The target is a YolD-like family protein from Bacillales. Its binding site combines a largely hydrophobic groove between helices with an exposed strand and the loop that follows it.

Target sequence: MTINPGDFSIAASQEFWMKGLLERLEVECRDMEYRGKPESTVAQCTAMMKDIYRSFQTGCRISMHTWDPFGAEELSGIVRIMNVKPLQIKLELNDGTFKWVWMANIVDTFT

Starting minibinder, 75 residues: QNFIIDFKNEEEMFAVFSAHARVRMIAEARRRGDGVPGRATREVIARLRSLLAAAEEAGDEDLARLFRSYLEDVQ

Predicted complex (target, then binder):
Amino acid sequence: MTINPGDFSIAASQEFWMKGLLERLEVECRDMEYRGKPESTVAQCTAMMKDIYRSFQTGCRISMHTWDPFGAEELSGIVRIMNVKPLQIKLELNDGTFKWVWMANIVDTFT
Amino acid sequence: QNFIIDFKNEEEMFAVFSAHARVRMIAEARRRGDGVPGRATREVIARLRSLLAAAEEAGDEDLARLFRSYLEDVQ
Repeated sequence: MTINPGDFSIAASQEFWMKGLLERLEVECRDMEYRGKPESTVAQCTAMMKDIYRSFQTGCRISMHTWDPFGAEELSGIVRIMNVKPLQIKLELNDGTFKWVWMANIVDTFT
Repeated sequence: QNFIIDFKNEEEMFAVFSAHARVRMIAEARRRGDGVPGRATREVIARLRSLLAAAEEAGDEDLARLFRSYLEDVQ
């Protein structure tokens, strides 16, 4: 798909559109009662999405901290599937098993 | 039900996730009975129609199916 040449004022506001994604993820956190999850900035959300895409595209490993009502977790693996509706990714973990991760559960990423 | 996308590049991923967030905001505001400005809704619909046309031209049925679903949600 050719990315949005007719959307350049919107695309030139990529930070603005990413703010919308961040706000959506925050709504999903509140809907799932994710009390105490650290807040993210637009820059942090953008960096997270770039890390996820890099893993998806290249097969490089990504690490992340997740948070949900059942506790915090550190996961490492490779992003194999990106689901847009609902907002989930599928990680291949280091032991070869697979785990679906809600994007709203992700606190931060690192490589 | 699931809309799994094999994104070809980073820009495509950002465009799709940004569209998702706007669609969900409009759909949820309507479900709550809140007003959504007509201009904002028309802009989202116009963007979705443009994205759908590009996906169809490229033969990307997974994206086309996603954008059709979004249009149903906001229209």

All structures and binding effects described here are computed predictions, not experimental measurements. The binder's N-terminal loop runs along target residues Ile81 to Lys85, its first helix lies across the groove, and its third helix meets the target's loop. Each variant carries mutations made in the parent, the best binder so far, which is initially the starting design.

Problem: What does F3L+I4T+F14I do to predicted binding?

Solution: It is predicted to impair binding greatly. In the first helix, binder Ile14 keeps target Gln14 and Met18 but misses Thr46, Met49 and Lys50, which phenylalanine reaches. In the binder's loop, Leu3 loses a backbone hydrogen bond to target Asn83, while Thr4 bonds to Asn83 but leaves target Ile81. The binder shifts, plausibly from lost hydrophobic contact, though no single mutation can be blamed.

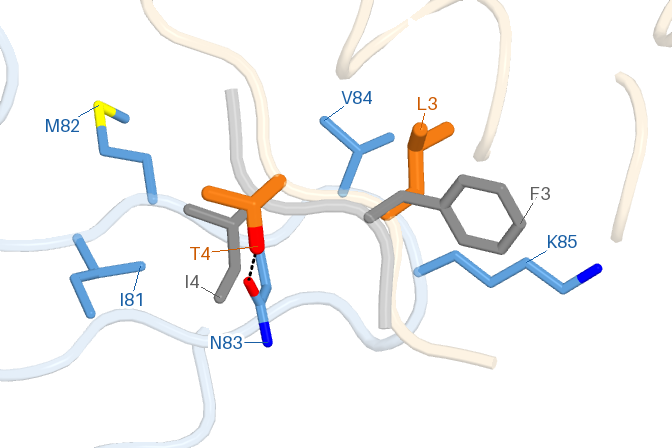
F3L and I4T beside target Ile81 to Lys85, with old side chains gray, new ones orange and target residues blue. Each close-up shows one of several predicted models, with close polar atoms joined by dashes; the text goes by what most predictions agree on, which may be fewer bonds.

Problem: How does F3Y+F17L+H20Y compare with the parent?

Solution: Predicted affinity is about the same, so the parent stays. Binder Phe17 nestles among target Leu21, Met49, Met82, Val84, Leu87 and Met103, whereas leucine retains only Leu21. Binder Tyr3 still rests on target Lys85, and binder Tyr20 keeps histidine's packing without its hydrogen bond to the target's Val84 backbone. The pocket apparently accepts a smaller hydrophobic residue.

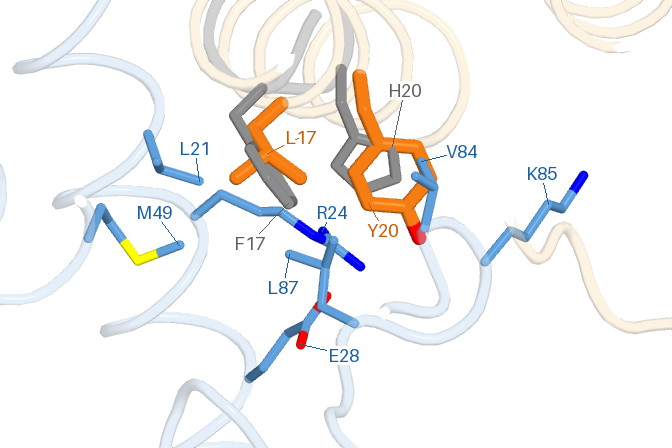
F17L and H20Y with target Leu21, Met49, Val84, Lys85 and Leu87.

Problem: What follows from I5V+N9D, both in the N-terminal loop?

Solution: Predicted affinity is lower. Binder Val5 and Asp9 preserve the backbone hydrogen bonds to target Met82 and Tyr53, so local contacts do not explain the drop. Nearby, binder Glu10 and Glu12 lose touch with target Lys50 and Ile3, respectively.

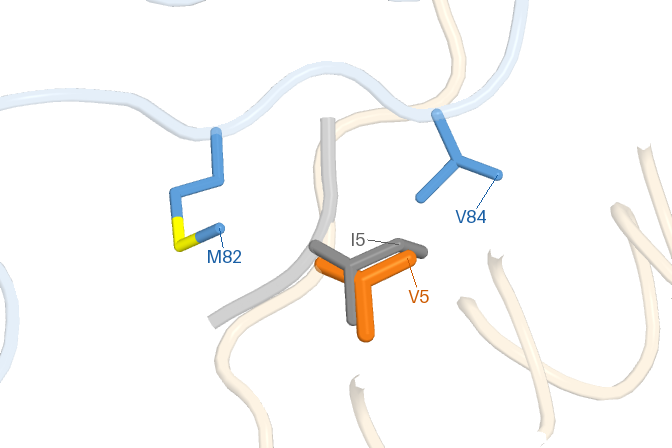
I5V beside target Met82 and Val84.

Problem: How does F7V+A15H+F67V fare?

Solution: This variant is predicted to impair binding severely, and it cannot be placed reliably on the target. In the parent, Phe7 covers target Met82 and Val84, Ala15 meets target Ile3, and Phe67 only grazes target Met1. Valine may be too short at position 7, or removing the ring at 67 may loosen the binder's own fold.

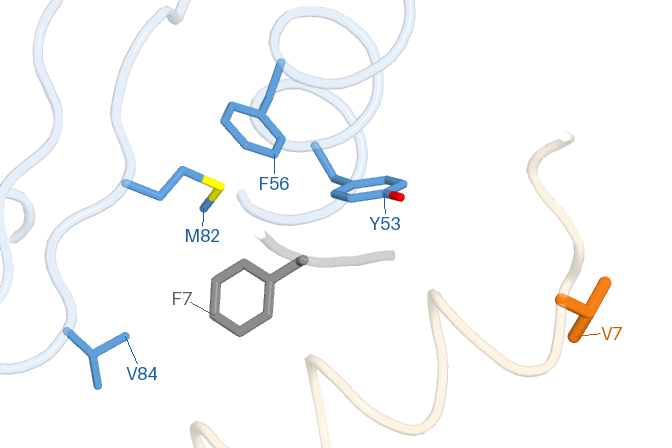
F7V, overlaid on the parent's pose, with target Tyr53, Phe56, Met82 and Val84.

Problem: What is the effect of F7M+E11Q?

Solution: Predicted affinity is much lower. Binder Met7 keeps target Met82 and gains a backbone hydrogen bond to Tyr53, but loses Val84. Binder Asn2 and Ile5 also lose their hydrogen bonds to the target strand. Since position 11 stays peripheral, a reasonable inference is that the ring at 7 braces the loop against that strand.

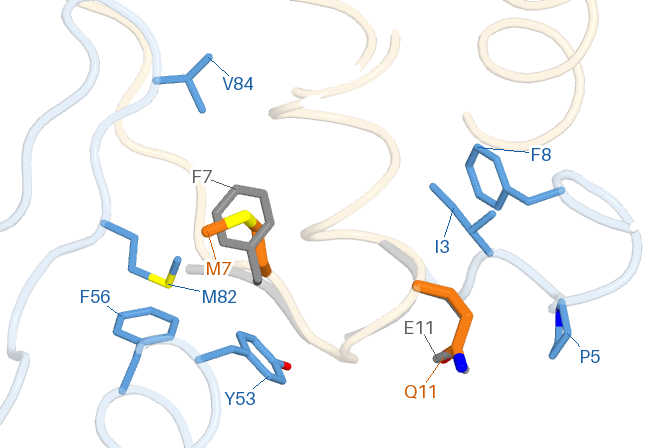
F7M and E11Q with target Ile3, Phe8, Tyr53, Met82 and Val84.

Problem: What happens with A21R+D73A, in the first and third helices?

Solution: The pair is predicted to impair binding sharply, leaving no dependable model of the complex. Binder Ala21 sits against target Gly20 and Leu21, where arginine probably lacks room. Alanine at 73 also cannot form aspartate's salt bridge to target Lys85. Either change could be responsible.

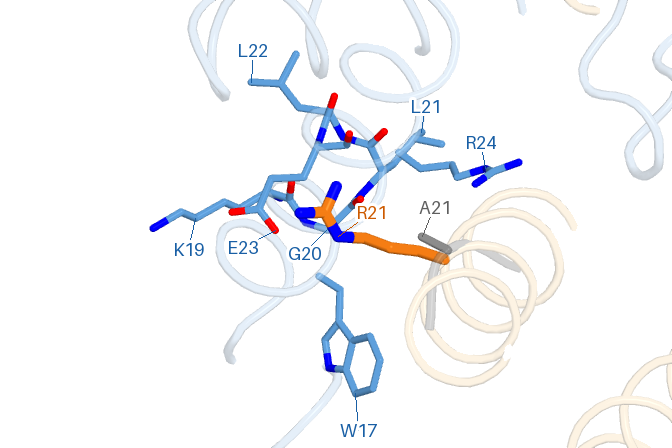
A21R, superimposed on the parent's pose, near target Trp17, Gly20, Leu21 and Arg24.

Problem: Does E11A+F17S change predicted affinity?

Solution: It is far lower, and the bound arrangement becomes uncertain. Binder Glu11 hardly engages the target, so suspicion falls on position 17. Unlike leucine, a small polar serine would leave the hydrophobic pocket around target Leu21 and Met49 largely empty.

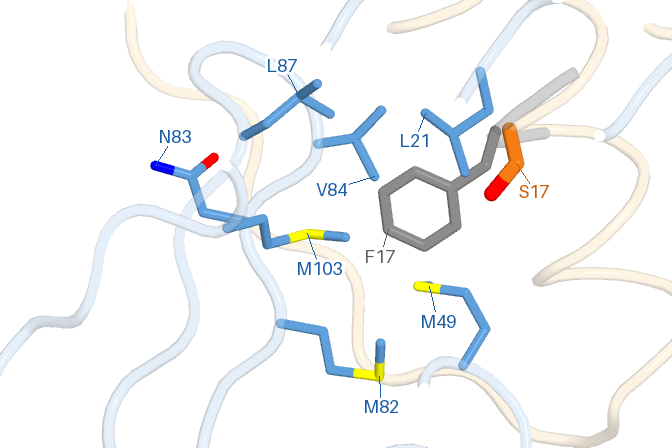
F17S, placed on the parent's pose, among target Leu21, Met49, Met82, Val84, Leu87 and Met103.

Problem: Where does F7W+M13L+L51F stand against the parent?

Solution: Its predicted affinity is much lower, with no trustworthy placement. Binder Phe7 and Met13 share target Met82, and the binder's methionine also reaches target Met49 and Tyr53. A larger ring beside a branched leucine may spoil this fit, while phenylalanine at 51, in the second helix and almost off the interface, could crowd the binder's fold.

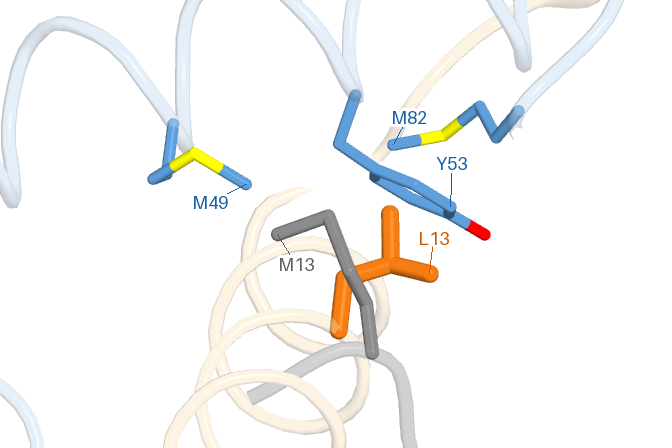
M13L, overlaid on the parent's pose, with target Met49, Tyr53 and Met82.

Problem: What results from D6L+F14I?

Solution: The mutations are predicted to impair binding strongly. Binder position 6 only brushes target Phe56 before and after. Binder Ile14 retains just Met18 of phenylalanine's target partners, and the binder's loop loses backbone hydrogen bonds to target Met82 and Lys85. Both variants containing F14I fare poorly, suggesting that isoleucine, branched close to the backbone, fits this helical position badly.

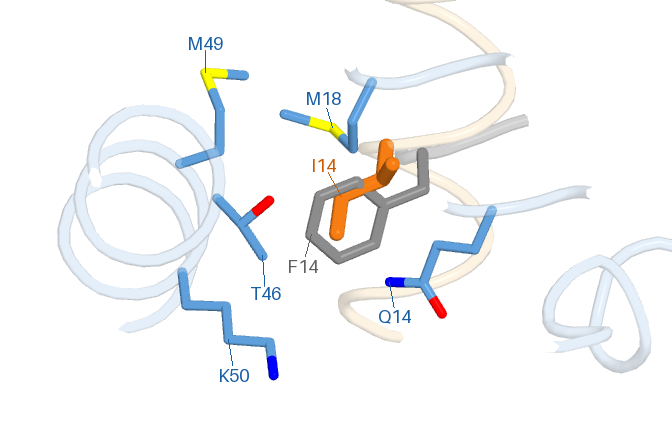
F14I with target Gln14, Met18, Thr46, Met49 and Lys50.

Problem: How does A55V+L66M, in the second and third helices, turn out?

Solution: Predicted affinity is far lower, and no reliable complex emerges. Binder Leu66 leans on target Val84, while binder Ala55 scarcely meets target Met1. These contacts do not explain so large an effect; disturbed packing between the binder's helices is one possibility.

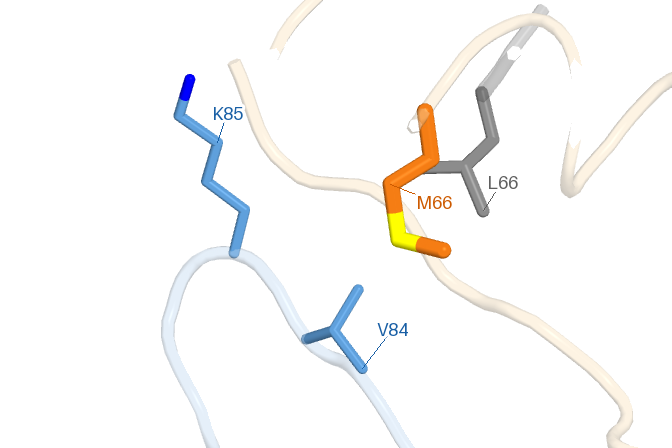
L66M beside target Val84 and Lys85.

Problem: What should be expected of E10Y+L51V+L66G?

Solution: It is predicted to impair binding heavily, leaving the binder's position unresolved. Tyrosine replaces binder Glu10, which lies against target Lys50 and Tyr53, and glycine at 66 removes a side chain covering target Val84. Glycine and valine also favor helices less than leucine does, so both fold and interface may suffer.

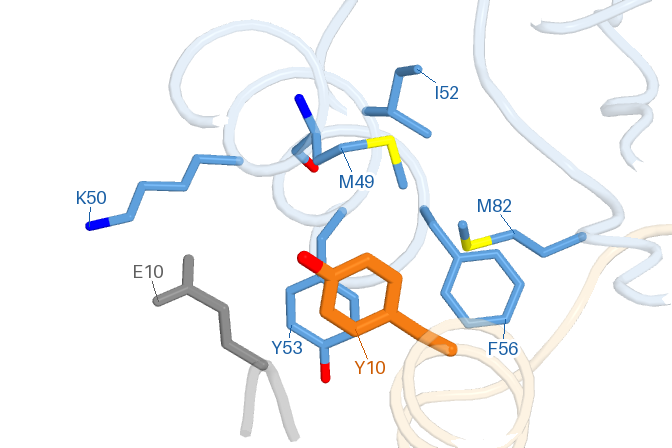
E10Y, set on the parent's pose, near target Met49, Lys50, Tyr53 and Phe56.

Problem: How does the model respond to I5L+F17E+A58S?

Solution: Predicted affinity is much lower, without a credible bound structure. In the parent, Ile5 pairs with the backbone of target Met82, and Ala58 is marginal to the interface. The likeliest cause, though not isolated, is glutamate at 17, which would bury a charge in phenylalanine's hydrophobic pocket.

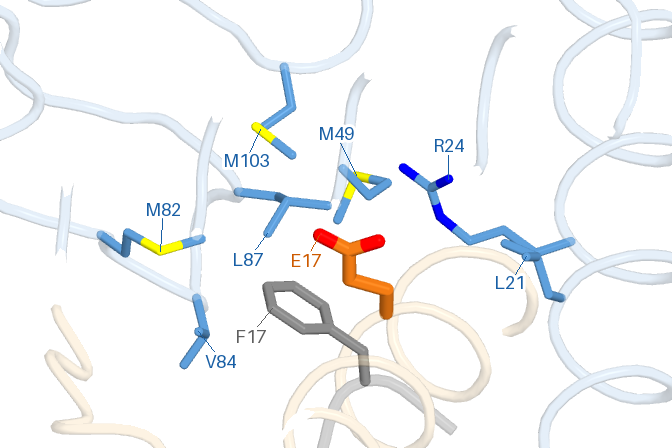
F17E among target Leu21, Met49, Met82, Val84, Leu87 and Met103.

Problem: What comes of F14E+S18D, a turn apart on the first helix?

Solution: This pair is predicted to impair binding greatly. Binder Glu14 abandons phenylalanine's patch around target Met18 and Met49 for target Trp17. Binder Asp18 loses serine's contact with that tryptophan, and the binder shifts. Carboxylates are costly to strip of water, which probably makes them poor partners for this nonpolar surface.

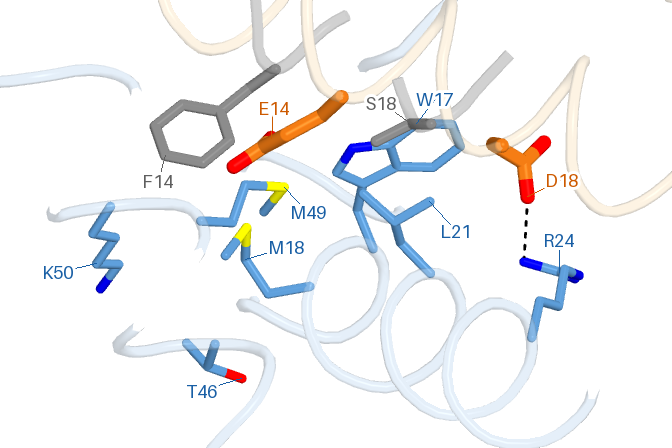
F14E and S18D with target Trp17, Met18, Leu21, Thr46 and Met49.

Problem: What does S18G+A21G, on the same helix, do?

Solution: It is predicted to improve binding and becomes the parent. Binder Ser18 presses on target Trp17, and binder Ala21 on target Gly20 and Leu21, whereas the glycines only skim these residues. Glycine usually costs helix stability, but removing side chains here may let the binder and target helices settle together more comfortably. The separate contributions are unknown.

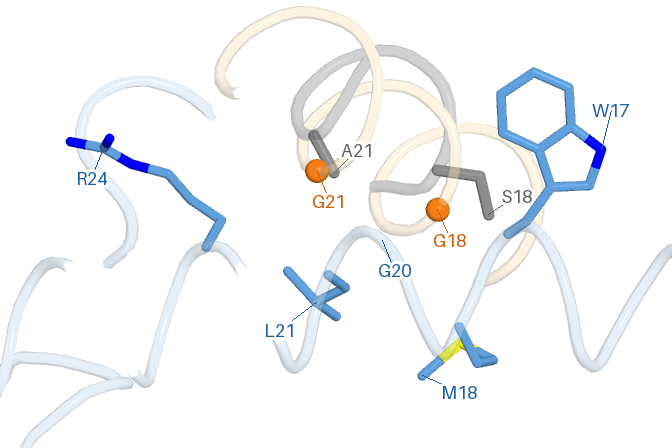
S18G and A21G facing target Trp17, Met18, Gly20, Leu21 and Arg24.

Problem: How does R24H+D73S compare with this new parent?

Solution: Predicted affinity is far lower. Binder His24 gains a hydrogen bond to target Arg24 and removes a positive charge near target Lys85. However, binder Ser73 loses aspartate's salt bridge to that lysine, and binder Met25 parts from target Arg24 and Val27. Together with the D73A variant, this suggests that the acid at 73 matters, although neither variant isolates it.

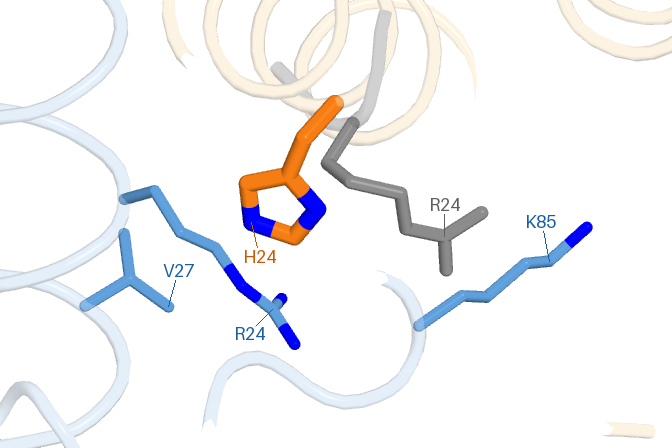
R24H with target Arg24, Val27 and Lys85.

Problem: What is the outcome of A58L+Y70L, in the second and third helices?

Solution: Predicted affinity is essentially unchanged, and the parent is kept. Binder Leu58 touches target Met1 as alanine does, and binder Leu70, like tyrosine, only grazes the target loop at Lys85. Both seem peripheral enough to accept leucine.

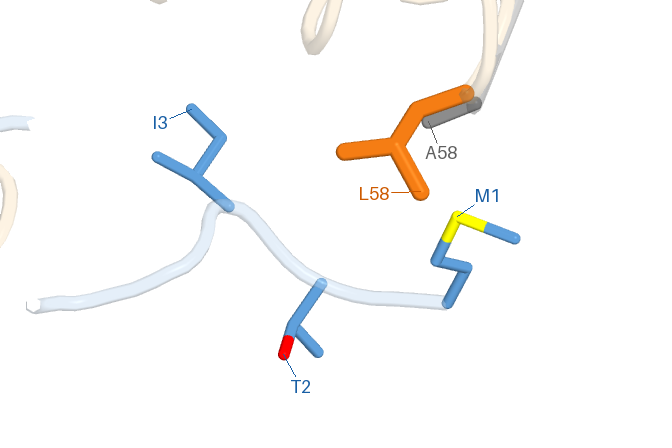
A58L beside target Met1, Thr2 and Ile3.

Problem: How does F14L+F17L+R24E, all in the first helix, fare?

Solution: Predicted affinity is higher, and this variant becomes the parent. At binder position 24, an arginine close to the like charge of target Lys85 gives way to a glutamate that forms a salt bridge with target Arg24. The leucines reach less than the phenylalanines do, but binder Leu14 holds target Met18 and Thr46, and binder Leu17 holds target Leu21, Met49 and Val84. Better charge matching with adequate hydrophobic filling is a plausible explanation, but the gain belongs to the combination.

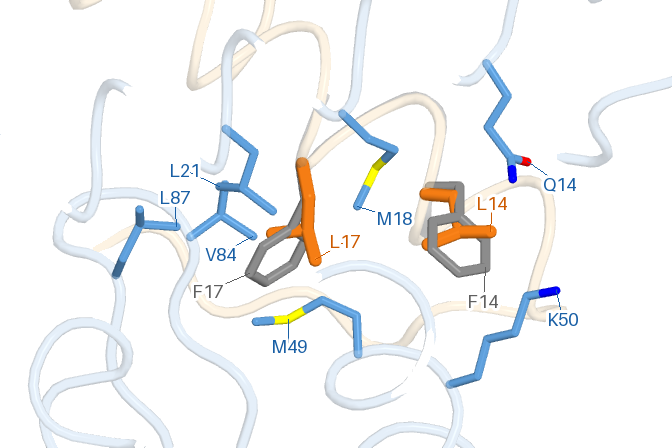
F14L and F17L with target Met18, Leu21, Met49 and Val84.

Problem: What difference does Q1M+D6A+M25Q make?

Solution: Predicted affinity stays about level, so these mutations are not carried forward. Binder positions 1 and 6 remain at the fringe. Binder Gln25 trades methionine's packing against target Glu23, Arg24 and Val27 for a hydrogen bond to Glu23, and binder Glu24 loses its salt bridge. The changes may offset each other, or that bridge may be dispensable.

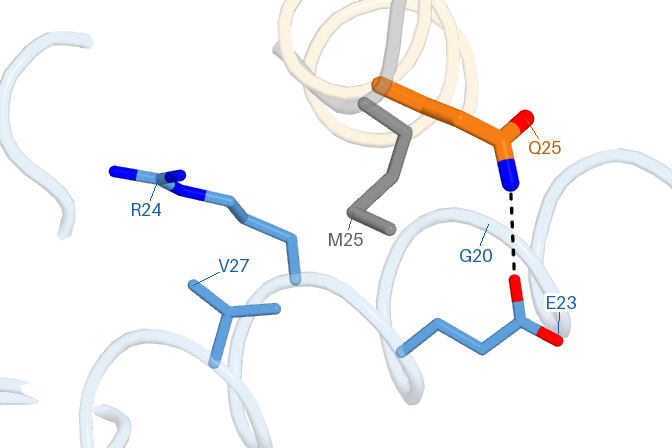
M25Q near target Gly20, Glu23, Arg24 and Val27.

Problem: What happens with D6S+Y70W?

Solution: The variant is predicted to impair binding severely, and its placement is unreliable. Binder Asp6 and Tyr70 make only glancing contacts, with target Phe56 and with target Val84 and Lys85 respectively, so lost contacts explain little. Since other variants tolerate alanine at 6 and leucine at 70, crowding by the bulky tryptophan is a reasonable guess.

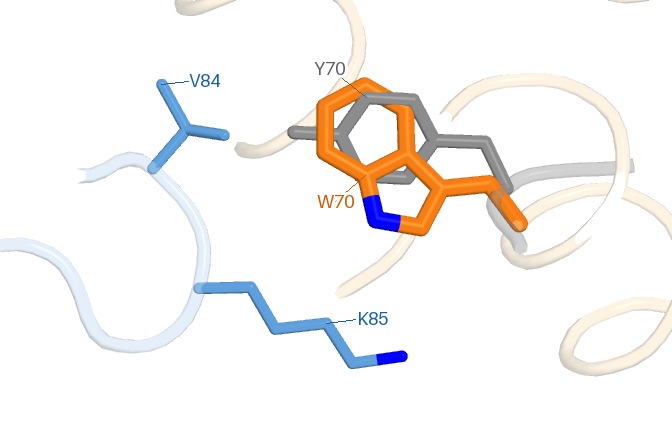
Y70W beside target Val84 and Lys85.

The best design overall carries F14L+F17L+S18G+A21G+R24E. Its predicted affinity is higher than the starting design's, and its interface is modelled with confidence.

Final sequence: QNFIIDFKNEEEMLAVLGAHGRVEMIAEARRRGDGVPGRATREVIARLRSLLAAAEEAGDEDLARLFRSYLEDVQ

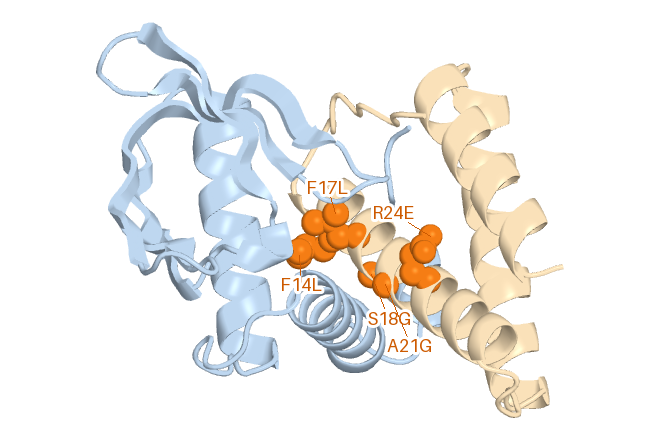
The final complex, with the target pale blue, the binder pale orange and side chains that differ from the start as orange spheres.

For this target, the predictions favor a binder whose N-terminal loop pairs through its backbone with target Met82, Val84 and Lys85, while binder Phe7 and Met13 cover the surface around target Tyr53 and Met82. Along the first helix, they favor leucine or phenylalanine at 14 and 17 to fill the groove, and glycines together at 18 and 21, where the target helix passes close by. Acidic residues suit the positive rim: binder Glu24 and Glu28 face target Arg24, Glu28 also reaches target Arg30, and binder Asp73 pairs with target Lys85, next to where binder Leu66 covers target Val84.

The predictions disfavor isoleucine or glutamate at 14, serine or glutamate at 17, aspartate at 18, arginine at 21 and tryptophan at 70, as well as the tested replacements of binder Phe7, Leu66 and Asp73. Because every variant combines mutations, these preferences are inferences, firmest where several variants agree.